Q: The target is profilin, an actin-binding protein, from rosids: MSWQTYVDDHLMCDIDGHHLTSAAIVGHDGSVWAQSSNFPQFKPEEIAAIMKDFEEPGSLAPTGLHLGGTKYMVIQGEPGAVIRGKKGSGGVTVKKTGQALIFGIYDEPLTPGQCNMIVERLGDYLIDQGL

The starting nanobody is: QVQLVESGGGVVQPGRSLRLSCAASGFTFSASAMGWYRQAPGKQRELVASIDDFFGRINYADSVKGRFTISRDNSKNTMYLQMNSLKPEDTAVYYCAKIELRAGGKTYIYWGQGTQVTVSS

Co-folded model of the target and the binder:
């Protein structure tokens, strides 16, 4: 059992024959705790900007959520808890815990709601564990 | 204080079965990830089977799939390993483990004392 197991088994899990495009668990400082093999290579400033929006909700909306050079339009999230982004038929969900950020990137046929459920249920569990 | 006490080890012939038990105390058993590890002489300790509380996801080492079954009884704070169709290569000290994921991508494992399983004719 490891952090990689949570990515592989609980984020990249099968949902009705489909799965997230990619997923990761990242510390608030940008350090990668675990990631799927195809998770985009992101920059420290992208994580810092995401953390700023968690601390000051709305800061990403004017410029978008950038991750691995991809820009997502920020859509309705949960201030301080969840940031959601949309690009074309896909998007990203970012769940903040006490110690980590959980990322799920999806595209069709997986729905935004399925991505949210997968990412946020792990996040809620980690929060309950003090993480 | 985390305490893990294994029992059920012994000497058996190939093809026979054993059931290991791990009595746990000092933590919330039902909310903890747990596993069985084994260490054969001269080898590194390896994961045999694990179960977590997140969705009850169970994992097995390839070498034991179809032969070993991990389970737990939260009412007794006890984890089990049913070992069927035992082979000489299953000979090892078997350890009960509480698996604790920690911030920074780290893992800590609380170990039991171990119980010897010997499969020989």
């Amino acid at each position: 059992m490891s952090w990689q197991t949570y990515v592989d088994d609980h984020l990249m899990c099968d949902i009705d024959g489909h799965h997230l495009t990619s997923a990761a668990i990242v510390g608030h400082d940008g350090s990668v705790w675990a990631q799927s093999s195809n998770f985009p290579q992101f920059k420290p400033e992208e994580i810092a900007a995401i953390m700023k929006d968690f601390e000051e909700p709305g800061s990403l909306a004017p410029t978008g959520l950038h991750l691995g050079g991809t820009k997502y339009m920020v859509i309705q999230g949960e201030p301080g808890a969840v940031i959601r982004g949309k690009k074309g038929s896909g998007g990203v969900t970012v769940k903040k815990t006490g110690q980590a950020l959980i990322f799920g990137i999806y595209d069709e046929p997986l729905t935004p709601g399925q991505c949210n459920m997968i990412v946020e249920r792990l996040g809620d569990y980690l929060i309950d564990q003090g993480l | 204080q985390v305490q893990l006490v294994e029992s059920g080890g012994g000497v058996v012939q190939p093809g026979r079965s054993l059931r290991l038990s791990c009595a746990a105390s000092g933590f919330t058993f039902s909310a903890s990830a747990m596993g069985w590890y084994r260490q054969a002489p001269g080898k590194q300790r390896e994961l045999v089977a694990s179960i977590d509380d997140f969705f009850g996801r169970i994992n097995y080492a390839d070498s034991v799939k179809g032969r070993f079954t991990i389970s737990r009884d939260n009412s007794k704070n006890t984890m089990y390993l049913q070992m069927n169709s035992l082979k000489p290569e299953d000979t090892a000290v078997y350890y009960c483990a509480k698996i604790e994921l920690r911030a920074g991508g780290k893992t800590y494992i609380y170990w039991g004392q171990g119980t010897q399983v010997t499969v020989s004719s």

How does it sit on the target?

A: All structures and outcomes here come from computation, with no measured affinities behind them. Numbering runs sequentially along each chain, without an antibody scheme. In the binder's CDR2, Phe54 lies against target His10, Arg121, Leu122 and Tyr125, while Asp52 hydrogen-bonds to His10. In CDR3, Ile99 meets target Met1, Leu101 covers Ser2, Trp3 and Tyr6, and the backbones of Arg102 and Lys106 hydrogen-bond to Trp3. This design is our initial reference, the running best on which each variant is built and against which it is judged.

Q: What does p.Gly105Val/p.Thr107Tyr do?

A: The variant ranks far lower. Binder Gly105 originally grazes target Trp3 and Trp33, and Thr107 grazes Met1, Ser2 and Trp3. Larger side chains may not fit there, but the variant cannot be placed reliably, so its contacts offer no explanation.

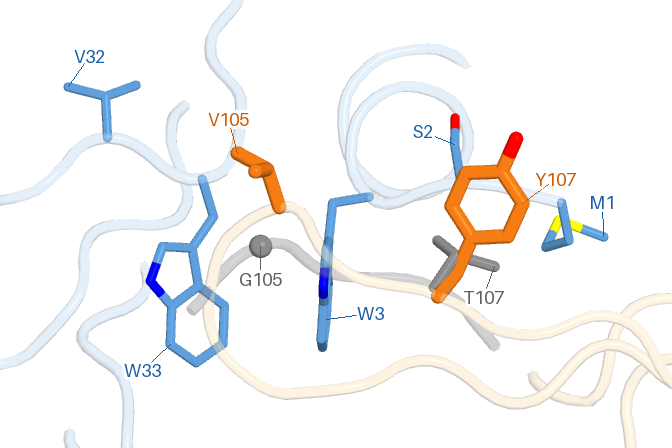
Substitutions p.Gly105Val/p.Thr107Tyr, with old side chains gray and new ones orange, beside target Met1, Trp3 and Trp33 in blue. In every panel, a dashed line is a polar contact in that particular model; the text counts only contacts that most of the models share.

Q: And p.Phe54Val/p.Leu101Phe/p.Gly104Arg?

A: It is a poorer predicted binder. Binder Val54 trades target Arg121 for Tyr6, Phe101 adds Met1 to leucine's contacts, and Arg104 only brushes Trp33, as glycine does. Losing the broad ring at 54 may be the cost, though the substitutions cannot be separated.

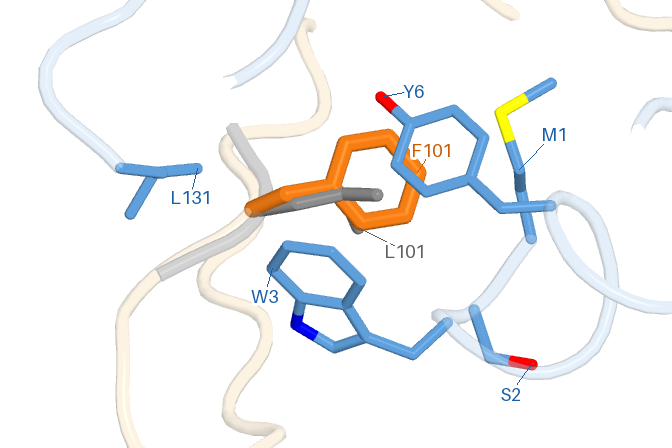
Substitution p.Leu101Phe beside target Met1, Ser2, Trp3 and Tyr6.

Q: How about p.Phe55Tyr/p.Gly105Trp?

A: This is expected to be a much weaker binder. In the reference, binder Phe55 rests on target His10 and Arg121; the variant has no dependable placement to compare. Both variants replacing binder Gly105 end this way, suggesting that the loop needs glycine's small size or backbone freedom.

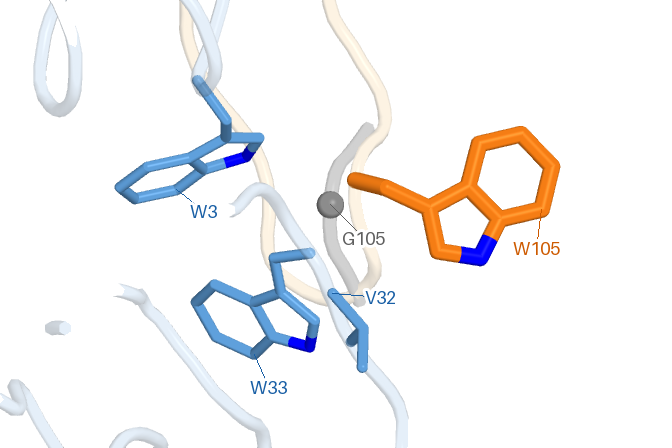
Substitution p.Gly105Trp near target Trp3, Val32 and Trp33.

Q: What happens with p.Phe54Tyr/p.Arg57Lys?

A: It ranks higher and becomes the reference. Binder Tyr54 keeps phenylalanine's contacts and adds a hydrogen bond to the backbone of target Leu122. Binder Lys57 stays against target Asp9 and His10, though without arginine's bond to the Asp9 backbone. The gain plausibly comes from tyrosine's hydroxyl anchoring an already well-seated ring.

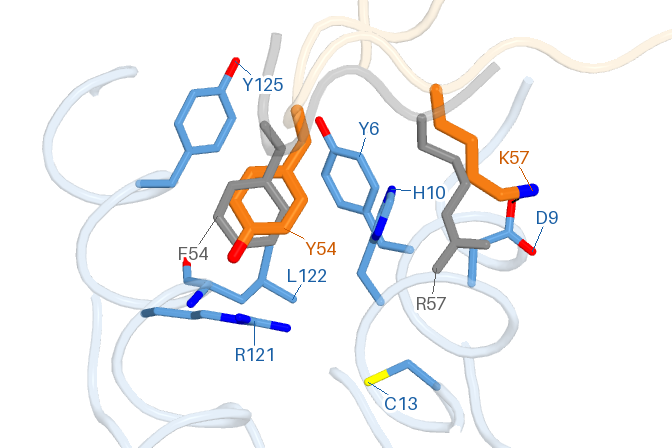
Substitutions p.Phe54Tyr/p.Arg57Lys among target Asp9, His10, Arg121, Leu122 and Tyr125.

Q: What about p.Phe55Leu/p.Leu101Phe/p.Arg102Leu?

A: This is a better predicted binder, and all three carry forward. Binder position 55 shifts from target Arg121 to His10. Binder Phe101 covers the same residues as leucine, and Leu102 keeps the backbone bond to target Trp3, which needs no particular side chain.

Elsewhere, target Met1 leaves binder Asp52, settles against Ser50 and gains a backbone hydrogen bond with framework Tyr37. That seating may outweigh binder Asp52 now lying near the equally negative target Asp9. Phe101 also appears in an earlier, lower-ranked variant, so it guarantees nothing alone.

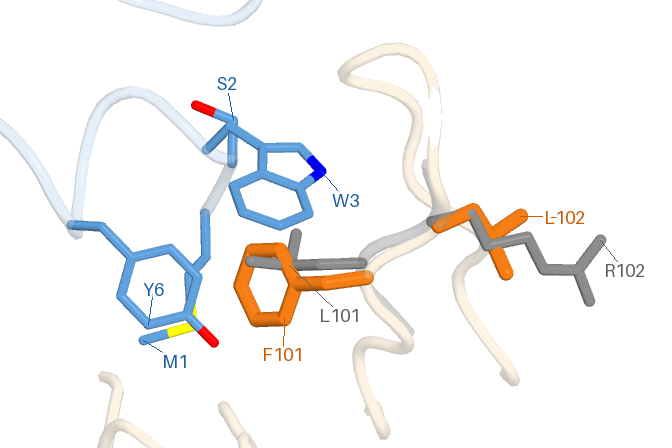
Substitutions p.Leu101Phe/p.Arg102Leu beside target Met1, Ser2, Trp3 and Tyr6.

Q: How does p.Ala31Phe/p.Asp52Leu fare?

A: It ranks far below the reference. Binder Leu52 contacts target Met1, Thr5 and His10, but cannot make aspartate's hydrogen bond to His10, and neighbouring Asp53 loses its packing against target Tyr6. Binder position 31 remains peripheral. The polar contact seems worth more than relief from charge repulsion.

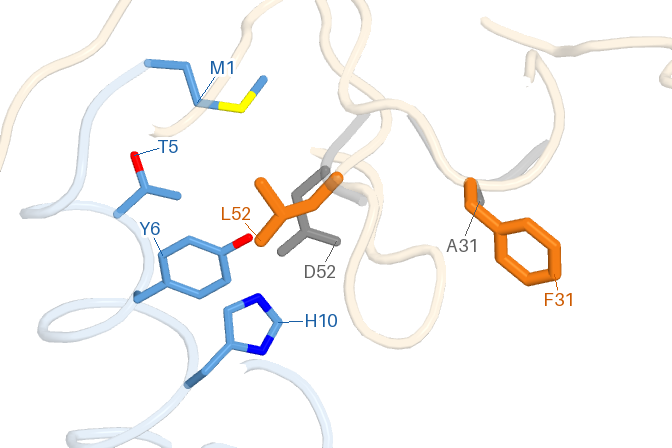
Substitutions p.Ala31Phe/p.Asp52Leu with target Met1, Thr5, Tyr6 and His10.

Q: And p.Ile51Leu/p.Asp52Tyr/p.Leu55Ile?

A: The result is a much poorer predicted binder. Binder Tyr52 spreads over target Met1, Thr5, Tyr6 and His10 without the His10 bond, and binder Asp53 loses its bonds to Tyr6 and Tyr125. Position 51 loses a faint contact with target Met1, while 55 moves from His10 to Arg121. New hydrogen bonds form elsewhere, but apparently do not repay the disruption.

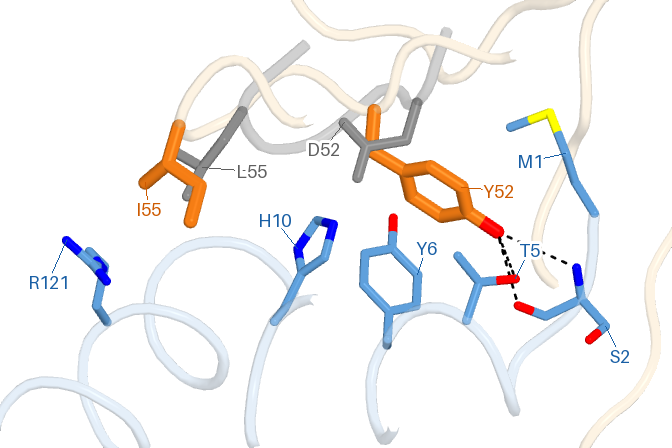
Substitutions p.Asp52Tyr/p.Leu55Ile near target Met1, Thr5, Tyr6, His10 and Arg121.

Q: What of p.Ile51Leu/p.Asp52Tyr/p.Tyr54Trp?

A: It also ranks far lower. Binder Tyr52 bonds to target Asp9 instead of His10, and Leu51 again has no stable contact. Binder Trp54 loses touch with target His10 and lacks the hydrogen bonds that the reference's tyrosine makes to Arg121 and Leu122. Every variant replacing Asp52 drops sharply, which implicates it, although it never changes alone.

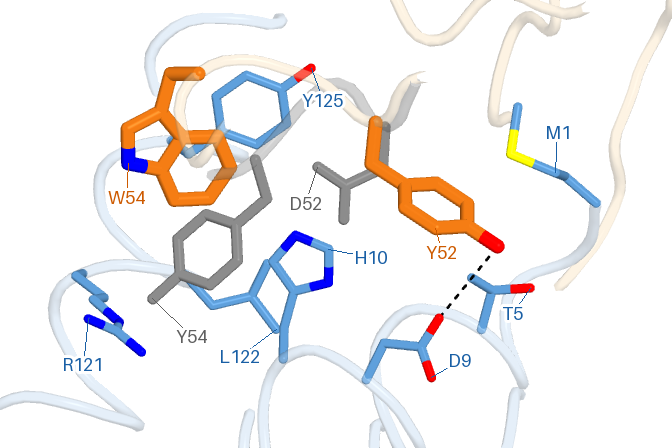
Substitutions p.Asp52Tyr/p.Tyr54Trp, with the old binder overlaid on the new pose, near target Asp9, His10, Arg121, Leu122 and Tyr125.

Q: What follows from p.Leu55Gly/p.Phe101Ala?

A: The variant is expected to be a weaker binder. Binder Gly55 scarcely reaches target His10, and Ala101 keeps Trp3 but gives up Ser2 and Tyr6. Target Met1 also loses binder Tyr37 and Ser50. The smaller residues probably leave too much surface uncovered.

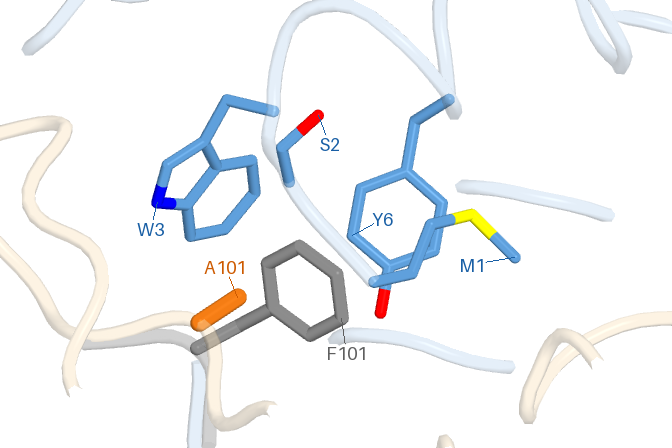
Substitution p.Phe101Ala beside target Met1, Ser2, Trp3 and Tyr6.

Q: And p.Phe101Leu/p.Ala103Phe?

A: That ranks lower. Both positions keep their partners, with binder 103 against target Trp33 and Gln99, so direct contacts explain little. However, target Met1 again loses binder Tyr37 and Ser50, hinting that the ring at 101 supports that arrangement indirectly.

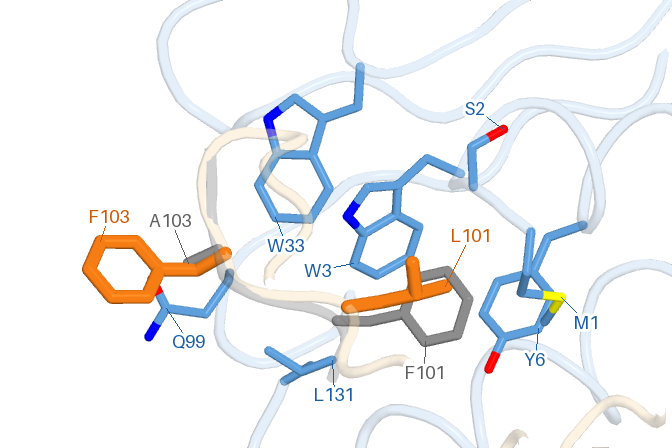
Substitutions p.Phe101Leu/p.Ala103Phe with target Trp3, Tyr6, Trp33 and Gln99.

Q: How does p.Asn59Ser/p.Phe101Val compare?

A: It is a poorer predicted binder. Binder Asn59 hydrogen-bonds to target Asp9, which the shorter serine hardly reaches. Binder Val101 still meets target Ser2, Trp3 and Tyr6, yet the same Met1 contacts disappear. Either loss could matter.

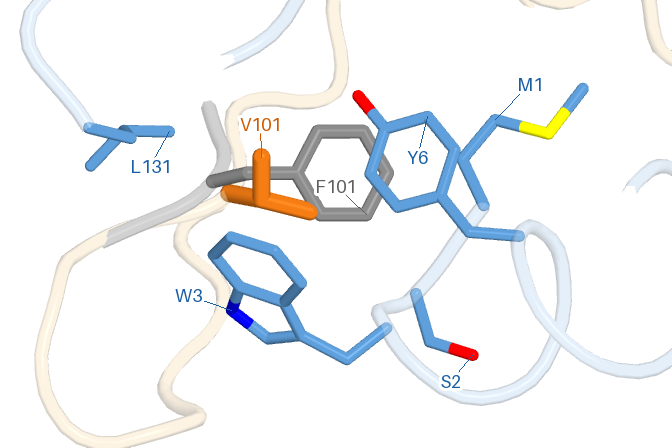
Substitution p.Phe101Val near target Met1, Ser2, Trp3 and Tyr6.

Q: What does p.Tyr54Phe/p.Phe101Pro give?

A: A weaker binder is expected. Binder Phe54 retains the ring's packing but, lacking a hydroxyl, loses the bonds to target Arg121 and Leu122. Binder Pro101 exchanges target Ser2 for Leu131, and Met1 again parts from binder Tyr37 and Ser50. This fits a useful hydroxyl at 54, though proline could also account for the drop.

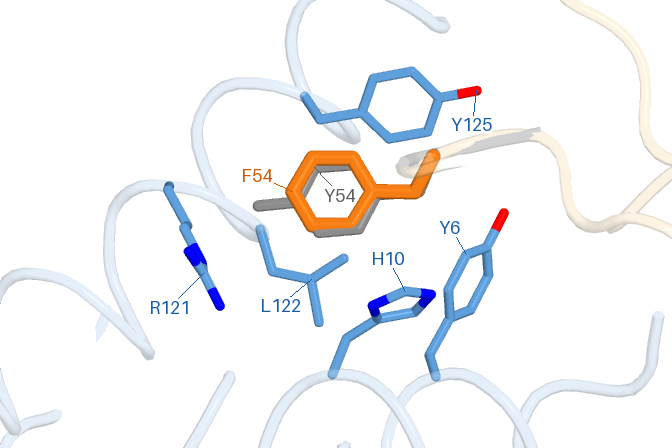
Substitution p.Tyr54Phe among target His10, Arg121, Leu122 and Tyr125.

Q: And p.Ile99Val/p.Ala103Ser?

A: It ranks about level, so the reference stays. Binder Val99 only skims target Met1, where isoleucine sits firmly, and Ser103 keeps alanine's contacts with target Trp33 and Gln99. These modest changes appear tolerated, at least together.

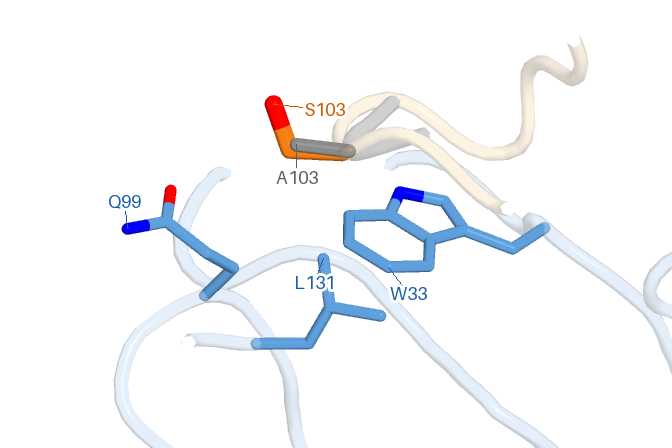
Substitution p.Ala103Ser beside target Trp33, Gln99 and Leu131.

Q: What about p.Asp53Met/p.Gly104Val?

A: This is a far poorer predicted binder. Binder Asp53 both nestles against and hydrogen-bonds to target Tyr6 and Tyr125, whereas methionine merely grazes Tyr125. A carboxylate suits those tyrosine hydroxyls, so its loss is the likely cause. Binder Val104 stays marginal at target Trp33, although replacing glycine could strain the loop.

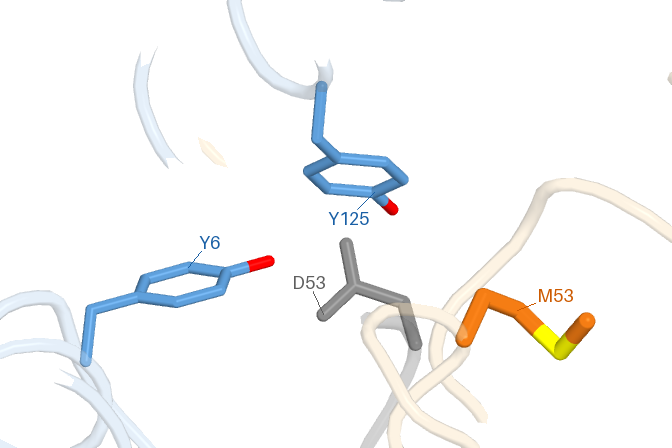
Substitution p.Asp53Met with target Tyr6 and Tyr125.

Q: How does p.Leu55Val/p.Ile99Thr fare?

A: It is expected to be a stronger binder and becomes the reference. Binder Thr99, branched like isoleucine but more polar, stays against target Met1, while Val55 largely withdraws from His10. Binder Tyr54 loses target Arg121, and Asp52 loses its packing against His10 but keeps the bond. These contacts do not explain the gain.

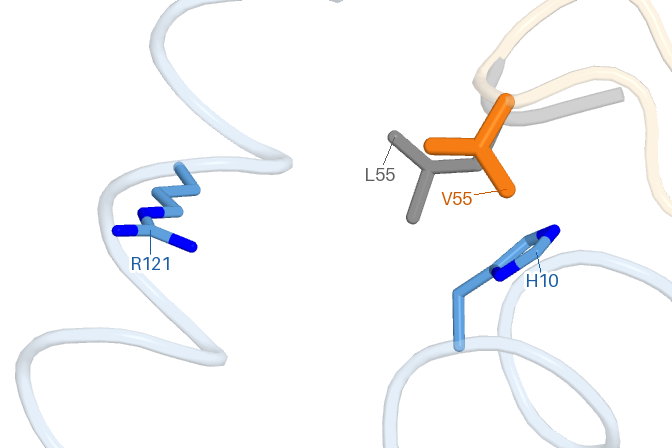
Substitution p.Leu55Val near target His10 and Arg121.

Q: Which design is best overall?

A: That last reference, which ranks far above the start and has a confidently predicted interface. It carries p.Phe54Tyr/p.Phe55Val/p.Arg57Lys/p.Ile99Thr/p.Leu101Phe/p.Arg102Leu.

Its sequence is: QVQLVESGGGVVQPGRSLRLSCAASGFTFSASAMGWYRQAPGKQRELVASIDDYVGKINYADSVKGRFTISRDNSKNTMYLQMNSLKPEDTAVYYCAKTEFLAGGKTYIYWGQGTQVTVSS

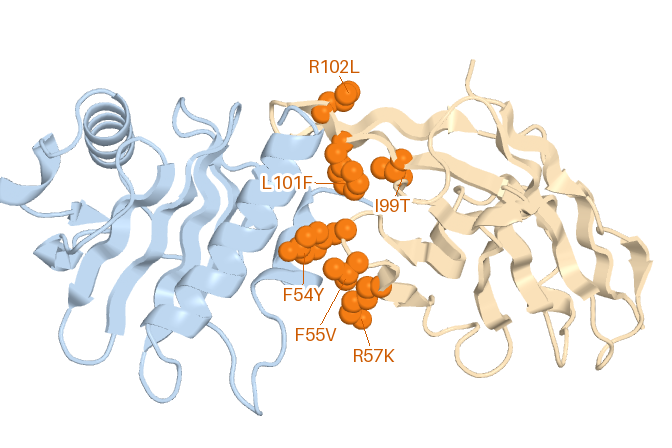
The whole final complex, with the target pale blue, the binder pale orange and side chains that differ from the start as orange spheres.

Q: So what does this target want from a binder?

A: The predictions favor a polar core in CDR2: Asp52 bonding to target His10, Asp53 bridging target Tyr6 and Tyr125, and Tyr54 offering both a ring and a hydroxyl that reaches the target's Leu122 backbone. Binder Lys57 and Asn59 attend to target Asp9.

In CDR3, they favor an aromatic Phe101 over target Ser2, Trp3 and Tyr6, with binder backbone bonds from 102 and 106 to Trp3. Target Met1 sits among binder Ala33, Tyr37, Ser50 and Thr99. Smaller branched side chains serve at binder 55 and 99, and alanine or serine at 103.

They disfavor bulky or nonpolar replacements for either aspartate, larger residues at Gly105, and giving up Tyr54 or Phe101. Because substitutions always come in groups here, each of these preferences remains an inference.